Q: What surface of the target does this nanobody cover?

A: A mostly helical patch on a CoA-binding domain-containing protein from Actinomycetota, where charged side chains lie beside hydrophobic ones. Every structure and outcome here is a computed prediction, untested by experiment.

Q: The target sequence is: MEHISLDPRHQVAESCPAPEIADVPGDDELALALARTSRVAIVGASPNPSRTSYQIAVWLMEHTPYEVYLVNPAAAGEEIQGHGFYDSLADLPVRVDLVDVFRRAEHTPAVAADAVAANAKALWLQLGITNADAMARARAAGMLAVQNRCIKVEYRRLQDRITSFRAL

The starting nanobody is: QVQLQESGGGLVQAGGSLRLSCAASGYISSILVTGWYRQAPGKEREFVAAIFDSGLTFYADSVKGRFTISRDNAKNTVYLQMNSLKPEDTAVYYCAAQARVGGVLSRYWGQGTQVTVSS

Computed backbone of the complex, before any changes:
Amino acid sequence: MEHISLDPRHQVAESCPAPEIADVPGDDELALALARTSRVAIVGASPNPSRTSYQIAVWLMEHTPYEVYLVNPAAAGEEIQGHGFYDSLADLPVRVDLVDVFRRAEHTPAVAADAVAANAKALWLQLGITNADAMARARAAGMLAVQNRCIKVEYRRLQDRITSFRAL
Amino acid sequence: QVQLQESGGGLVQAGGSLRLSCAASGYISSILVTGWYRQAPGKEREFVAAIFDSGLTFYADSVKGRFTISRDNAKNTVYLQMNSLKPEDTAVYYCAAQARVGGVLSRYWGQGTQVTVSS
């Protein structure tokens, strides 16, 4: 008790060891998935530059080889760096490999079902977003399931390994 | 300077076996991945097999089930066991490693070892 932070959210963010639940893939599995990804759909992307989902979208567009697709029915007619928004994963013109999710946790099981129906290879719930049902659905479909992780942070942390996998 | 030295090449009849070795020497902080590539005359160099520091392995489809890559970390040596060799396996085999020296990850190549499979 005496050495434990009084703010668990802050403590987890600053000094968190490996996650307490066994739903975080190991570094090889994460890096391999990121290396094999070509197309990313961001579900819950925002056209507002002050939102994390906007900033992550821009970062992926600028710092990765990924084709980025934006999914948010509330953002019809908007753009991020010339990329328009789609109403749903089903409306995308191509199959995506990774579905990156910025939605409230209670909505993520439906997003998982949509990702399964779209034949995605990975479901990624961003930092601060967890849902056991969404993870179970993705895993049951043979998808890589990630939660409570920032894709930008993990990509940068694993860059050398991603590059090595891509060179194979 | 990181140096990779291949050995174990030679002439073998079809159906036979060889074991290639790749010994790494020099100032090495870590090796992320070591692999084997091969180049037959008049052809492009092609990937054969790789092993990562984690033990994860990869193989070209043409060698799966016949070749096995392994590593001895204590000796900084990677082995390629080549079984059921075919004339199509005839090539110069190159070892390559991505190794970190002074915090910088770079790719290093060996000089190559000849493997010739006679029918």
């Amino acid at each position: 008790m005496e050495h434990i932070s009084l703010d668990p959210r802050h403590q987890v963010a600053e000094s968190c060891p490996a996650p307490e639940i066994a739903d975080v893939p190991g570094d090889d599995e994460l890096a391999l998935a990121l290396a094999r990804t070509s197309r990313v759909a961001i579900v819950g992307a925002s056209p507002n530059p002050s939102r994390t989902s906007y900033q992550i979208a821009v970062w992926l567009m600028e710092h990765t080889p990924y084709e980025v697709y934006l999914v948010n029915p509330a953002a019809a007619g908007e753009e991020i760096q010339g990329h328009g928004f789609y109403d749903s994963l089903a409306d995308l013109p191509v199959r995506v490999d990774l579905v990156d999710v910025f939605r409230r946790a209670e909505h993520t099981p439906a997003v998982a079902a949509d990702a399964v129906a779209a034949n995605a290879k990975a479901l990624w719930l961003q930092l601060g977003i967890t849902n056991a049902d969404a993870m179970a659905r993705a895993r049951a479909a043979g998808m890589l399931a990630v939660q409570n992780r920032c894709i930008k942070v993990e990509y940068r942390r694993l860059q050398d390994r991603i590059t090595s996998f891509r060179a194979l | 300077q990181v140096q990779l030295q291949e050995s174990g090449g030679g002439l073998v009849q079809a159906g036979g076996s060889l074991r290639l070795s790749c010994a790494a020497s020099g100032y090495i902080s870590s090796i992320l991945v070591t692999g084997w590539y091969r180049q037959a005359p008049g052809k492009e160099r092609e990937f054969v097999a790789a092993i990562f520091d984690s033990g994860l392995t990869f193989y070209a489809d043409s060698v799966k089930g016949r070749f096995t890559i392994s590593r001895d970390n204590a000796k900084n040596t990677v082995y390629l066991q080549m079984n059921s060799l075919k004339p199509e396996d005839t090539a110069v085999y190159y070892c390559a490693a991505q190794a970190r020296v002074g915090g910088v990850l770079s790719r290093y190549w060996g000089q190559g070892t000849q493997v010739t499979v006679s029918s």

Numbering runs sequentially along each chain, without an antibody scheme. How does the first trial, D53E/L56I in CDR2, fare?

A: It ranks far lower than the start, which remains the incumbent, the best design so far. Binder D53 forms a salt bridge with target R161, and binder L56 rests against target D28 and F165. The variant has no reliable pose, and neither replacement can be blamed alone.

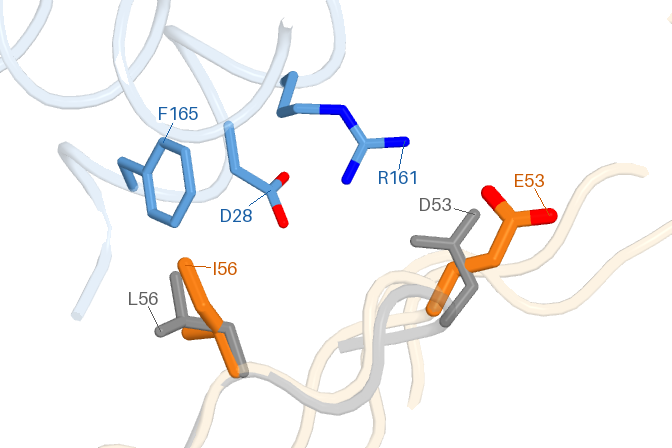
D53E/L56I is overlaid on the earlier pose, with old side chains gray, new ones orange and target D28, R161 and F165 blue. Each close-up shows one of several predicted models, with close polar atoms joined by dashes; some don't hold up in repeat predictions, and the text doesn't count them.

Q: What about Q98V in CDR3?

A: That ranks far lower. The glutamine hydrogen-bonds to target S164, which a valine side chain cannot do. Losing that bond may be why the binder's placement becomes uncertain.

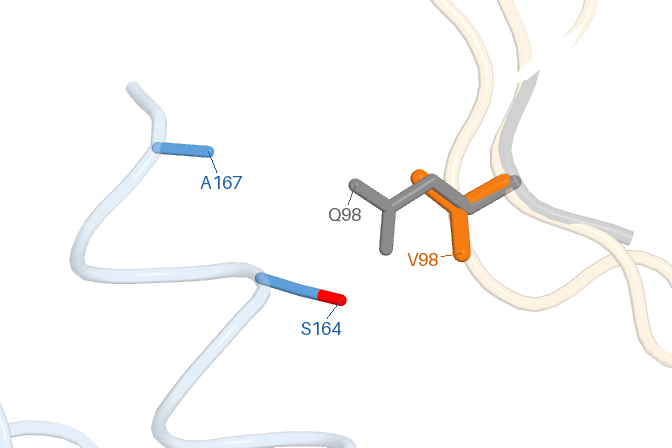
Q98V is overlaid on the earlier pose beside target S164 and A167.

Q: And D53E/Q98E?

A: The pair ranks far lower, with no dependable pose. It lengthens the acid facing target R161 and turns the amide facing target S164 into another acid. Either change could upset a polar contact.

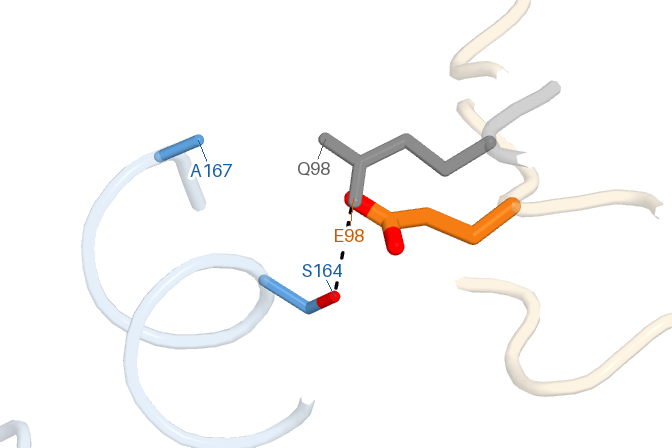
Q98E appears with target S164 and A167.

Q: How does D53Y/L56R do?

A: Far lower than the incumbent. Tyrosine removes the charge paired with target R161, while arginine puts a charge where leucine met target F165. Both are plausible costs, but the new contacts cannot be established.

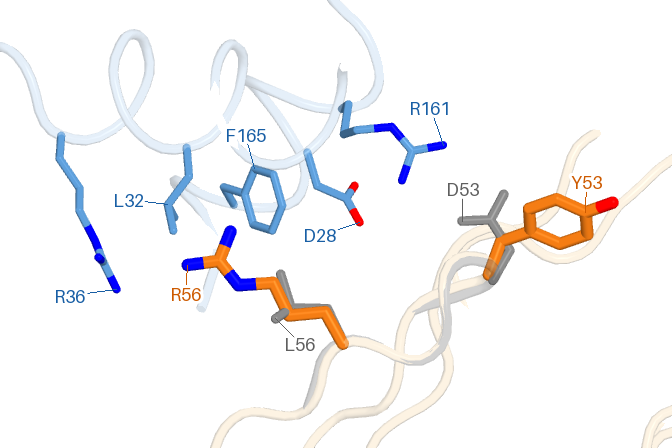
D53Y/L56R is laid onto the earlier pose near target D28, R161 and F165.

Q: What happens with F52Y/L105V, spanning CDR2 and CDR3?

A: This trial ranks far lower and yields no trustworthy pose. In the incumbent, F52 lies against target S164, F165 and L168, and binder L105 touches target D160. The added hydroxyl and the shortened side chain cannot be judged separately here.

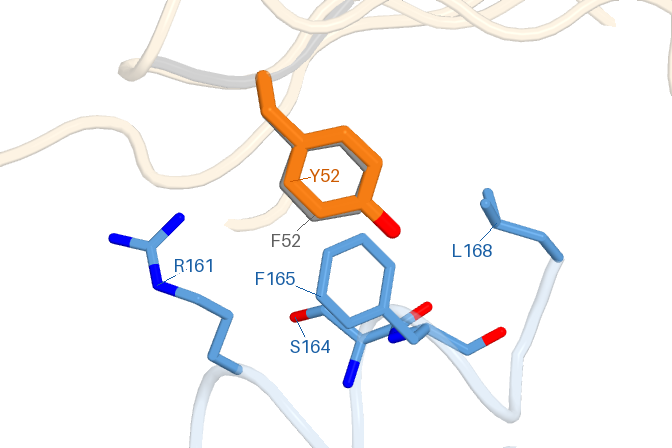
F52Y is laid onto the earlier pose among target S164, F165 and L168.

Q: And F52Y alone?

A: It also ranks far lower, so one hydroxyl is enough to unsettle the predicted complex. The largely hydrophobic site by target F165 and L168 may have no room or partner for it.

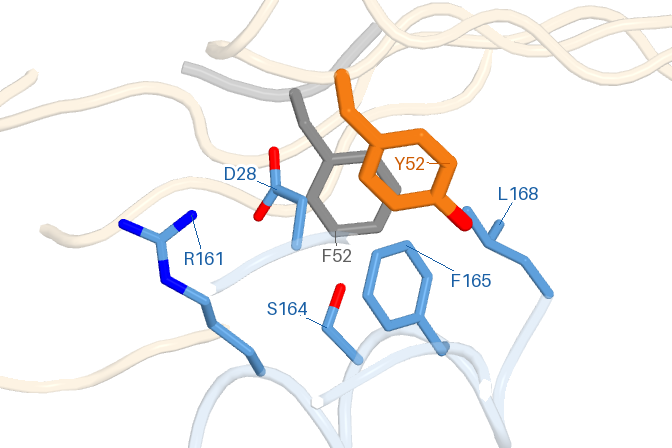
F52Y is shown with target R161, S164, F165 and L168.

Q: What does L32R in the binder's CDR1 do?

A: The design ranks far lower. Leucine nestles against target D160 and R161. Arginine might pair with the first, but it could also repel or crowd the second, and the pose is too uncertain to tell.

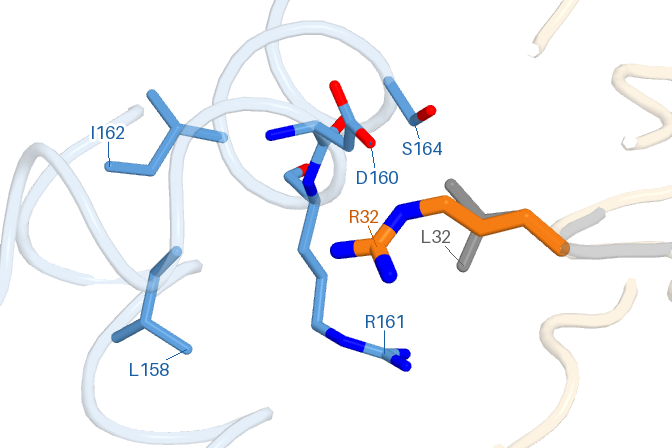
Binder L32R is superimposed on the earlier pose near target D160 and R161.

Q: How about F52Q?

A: Far lower, without a credible pose. A flexible amide replaces the ring that met target F165 and L168. Together with the tyrosine result, this suggests that the site prefers a wholly nonpolar side chain.

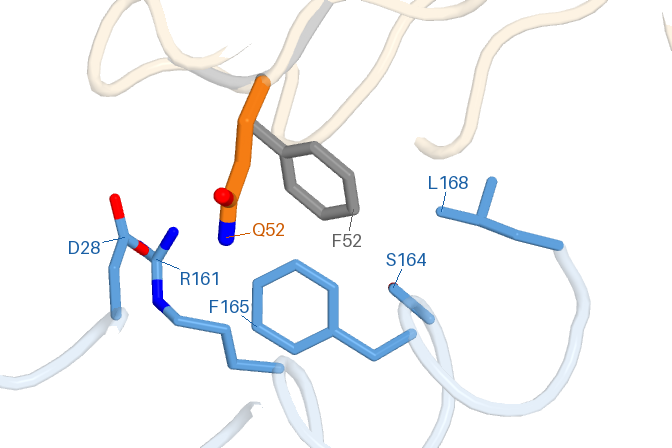
F52Q is superimposed on the earlier pose by target S164, F165 and L168.

Q: Where does D53N/L105K land?

A: It ranks far lower. Asparagine cannot keep the salt bridge to target R161, though lysine could in principle complement target D160, which leucine only touched. With no reliable placement, their separate effects stay unknown.

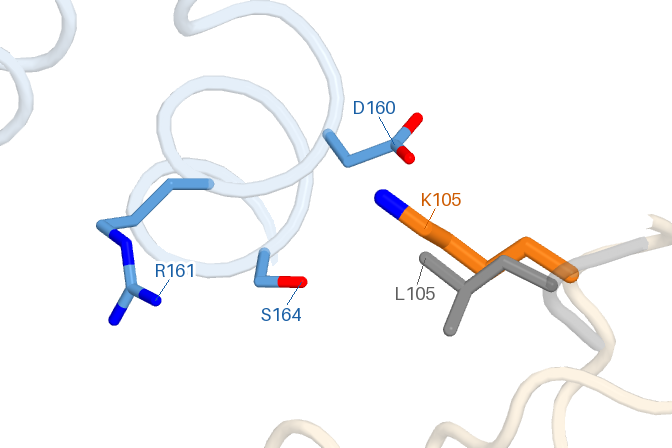
L105K is overlaid on the earlier pose near target D160, R161 and S164.

Q: And V33L/S54N, in CDR1 and CDR2?

A: These rank far lower and leave the pose unresolved. Binder V33 only grazes target S164, while binder S54 hydrogen-bonds to target D28. Both replacements add bulk, so crowding at either site is possible.

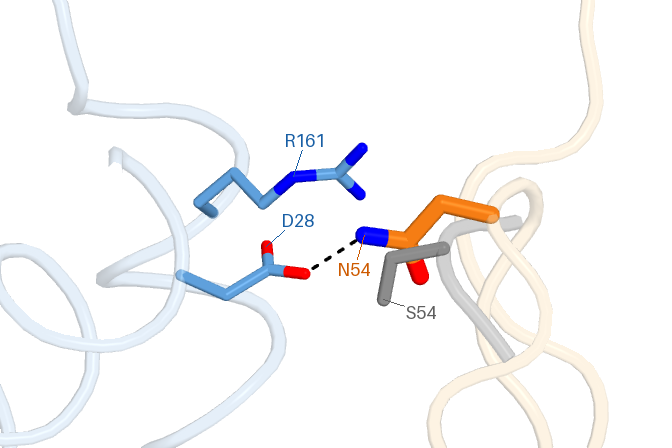
S54N appears beside target D28 and R161.

Q: What comes of L56F?

A: It ranks higher and becomes the incumbent. Phenylalanine meets target D28 and F165 as leucine did, but its broader face seems to shift the fit. Binder Y37 and A50 now reach target L168. Binder F58 gains target R36 and leaves target F165, and binder L105 loses its contact with target D160.

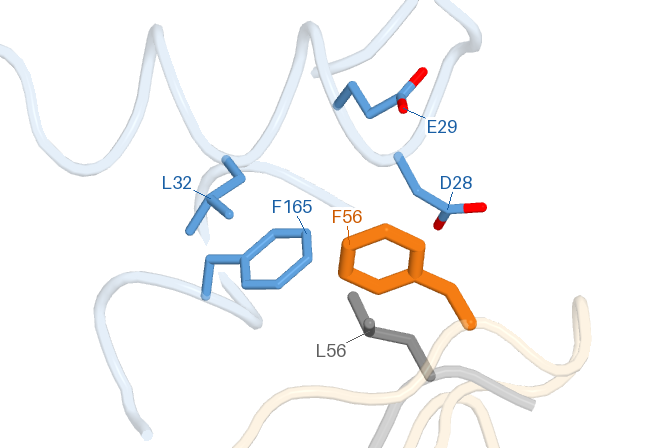
L56F is shown among target D28, E29, L32 and F165.

Q: With F56 carried forward, how does Q98V/R100K in CDR3 compare?

A: It ranks lower. Lysine keeps arginine's salt bridge to target D160, while valine trades the hydrogen bonds to target S164 for packing against target S164, A167 and L168. Binder F47, A50 and F52 all lose target L168, and new contacts, including a hydrogen bond from binder Y37 to that residue's backbone, apparently fail to compensate.

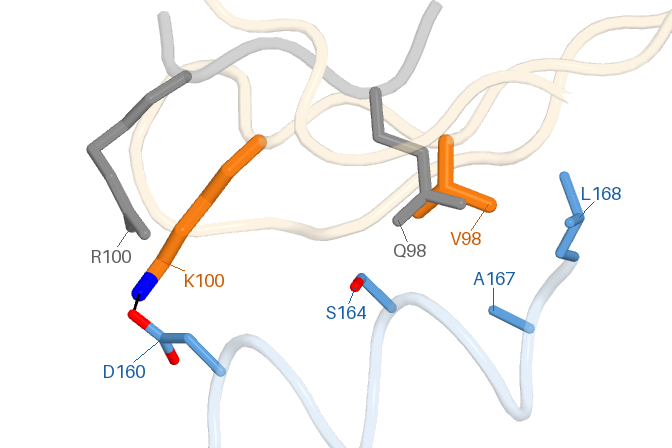
Q98V/R100K appears with target D160, S164, A167 and L168.

Q: What about F58Y/L105I, in CDR2 and CDR3?

A: This pair ranks higher, and both replacements join the incumbent. Tyrosine keeps the ring against target L32 and L168 and adds a hydrogen bond to target R36. Isoleucine settles against target D160, whereas leucine was just brushing target S164. Either or both could supply the gain.

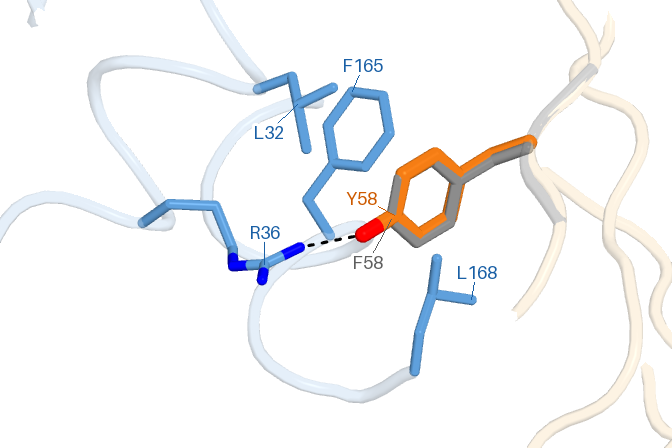
F58Y is shown with target L32, R36, F165 and L168.

Q: And S54T on that design?

A: It ranks far lower. Threonine hydrogen-bonds to target D28 just as serine does, so the contacts do not explain the drop.

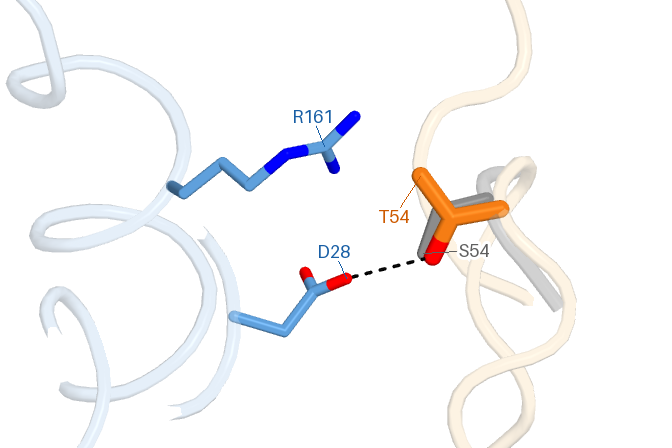
S54T appears next to target D28 and R161.

Q: How does R100K fare by itself?

A: Higher, making it the new incumbent. Lysine preserves the salt bridge to target D160 and also lies against that residue, perhaps a closer fit than arginine allows. This points to valine as the likely liability in Q98V/R100K, although the incumbent differs between those trials.

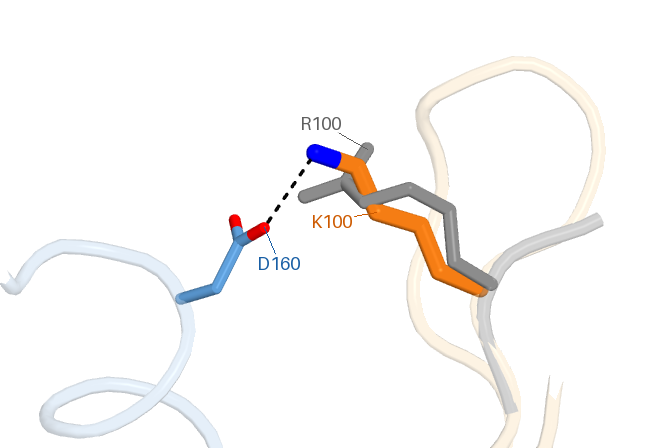
R100K is shown beside target D160.

Q: What does Q98S do?

A: It ranks lower. Serine hydrogen-bonds to the backbone of target S164 and L168, but lacks glutamine's bond to the S164 side chain. Binder L32 and V33 gain contacts, while binder F47 and A50 lose target L168 and binder F52 loses target R161. Glutamine's reach may help hold the wider interface in register.

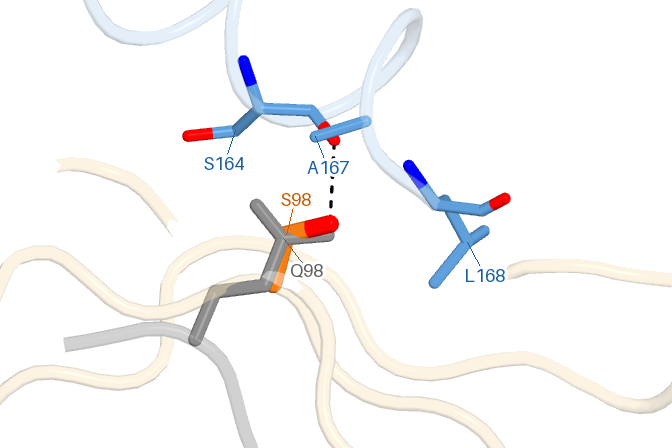
Q98S appears with target S164, A167 and L168.

Q: Which design is best overall?

A: The one carrying L56F/F58Y/R100K/L105I, which ranks far higher than the start and has a confidently predicted interface. Its sequence is: QVQLQESGGGLVQAGGSLRLSCAASGYISSILVTGWYRQAPGKEREFVAAIFDSGFTYYADSVKGRFTISRDNAKNTVYLQMNSLKPEDTAVYYCAAQAKVGGVISRYWGQGTQVTVSS

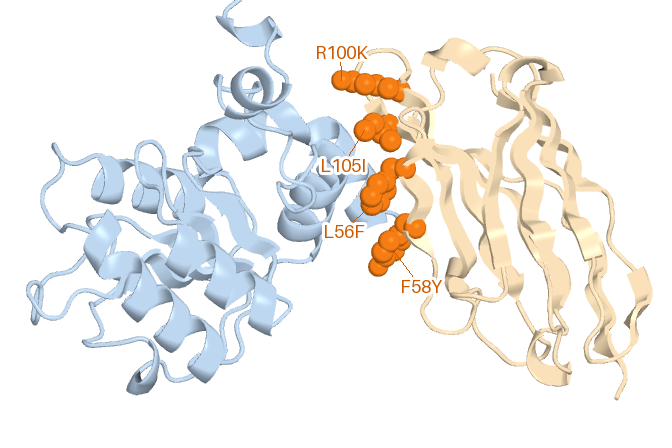
The whole final complex shows the target in pale blue, the binder in pale orange and side chains that differ from the start as orange spheres.

Q: So what does this target want from a binder?

A: The predictions favor aromatic cover for its hydrophobic patch. Binder F52 and F56 meet target F165, while target L168 is surrounded by framework Y37 and F47 and by CDR2 residues A50, F52 and Y58.

Around that patch, they favor closely matched polar partners: the binder's acidic D53 for target R161, basic K100 for target D160, small S54 for target D28, the Y58 hydroxyl for target R36 and the Q98 amide for target S164. Binder I105 adds packing against target D160 and T163, and binder R107 hydrogen-bonds to the backbone of target A167.

In the binder, they disfavor added polarity at 52, arginine at 32, threonine at 54, and valine or serine at 98. Keeping D53 looks prudent, though it only changes alongside other replacements. Even one extra hydroxyl or methyl group can carry a large predicted cost on this surface.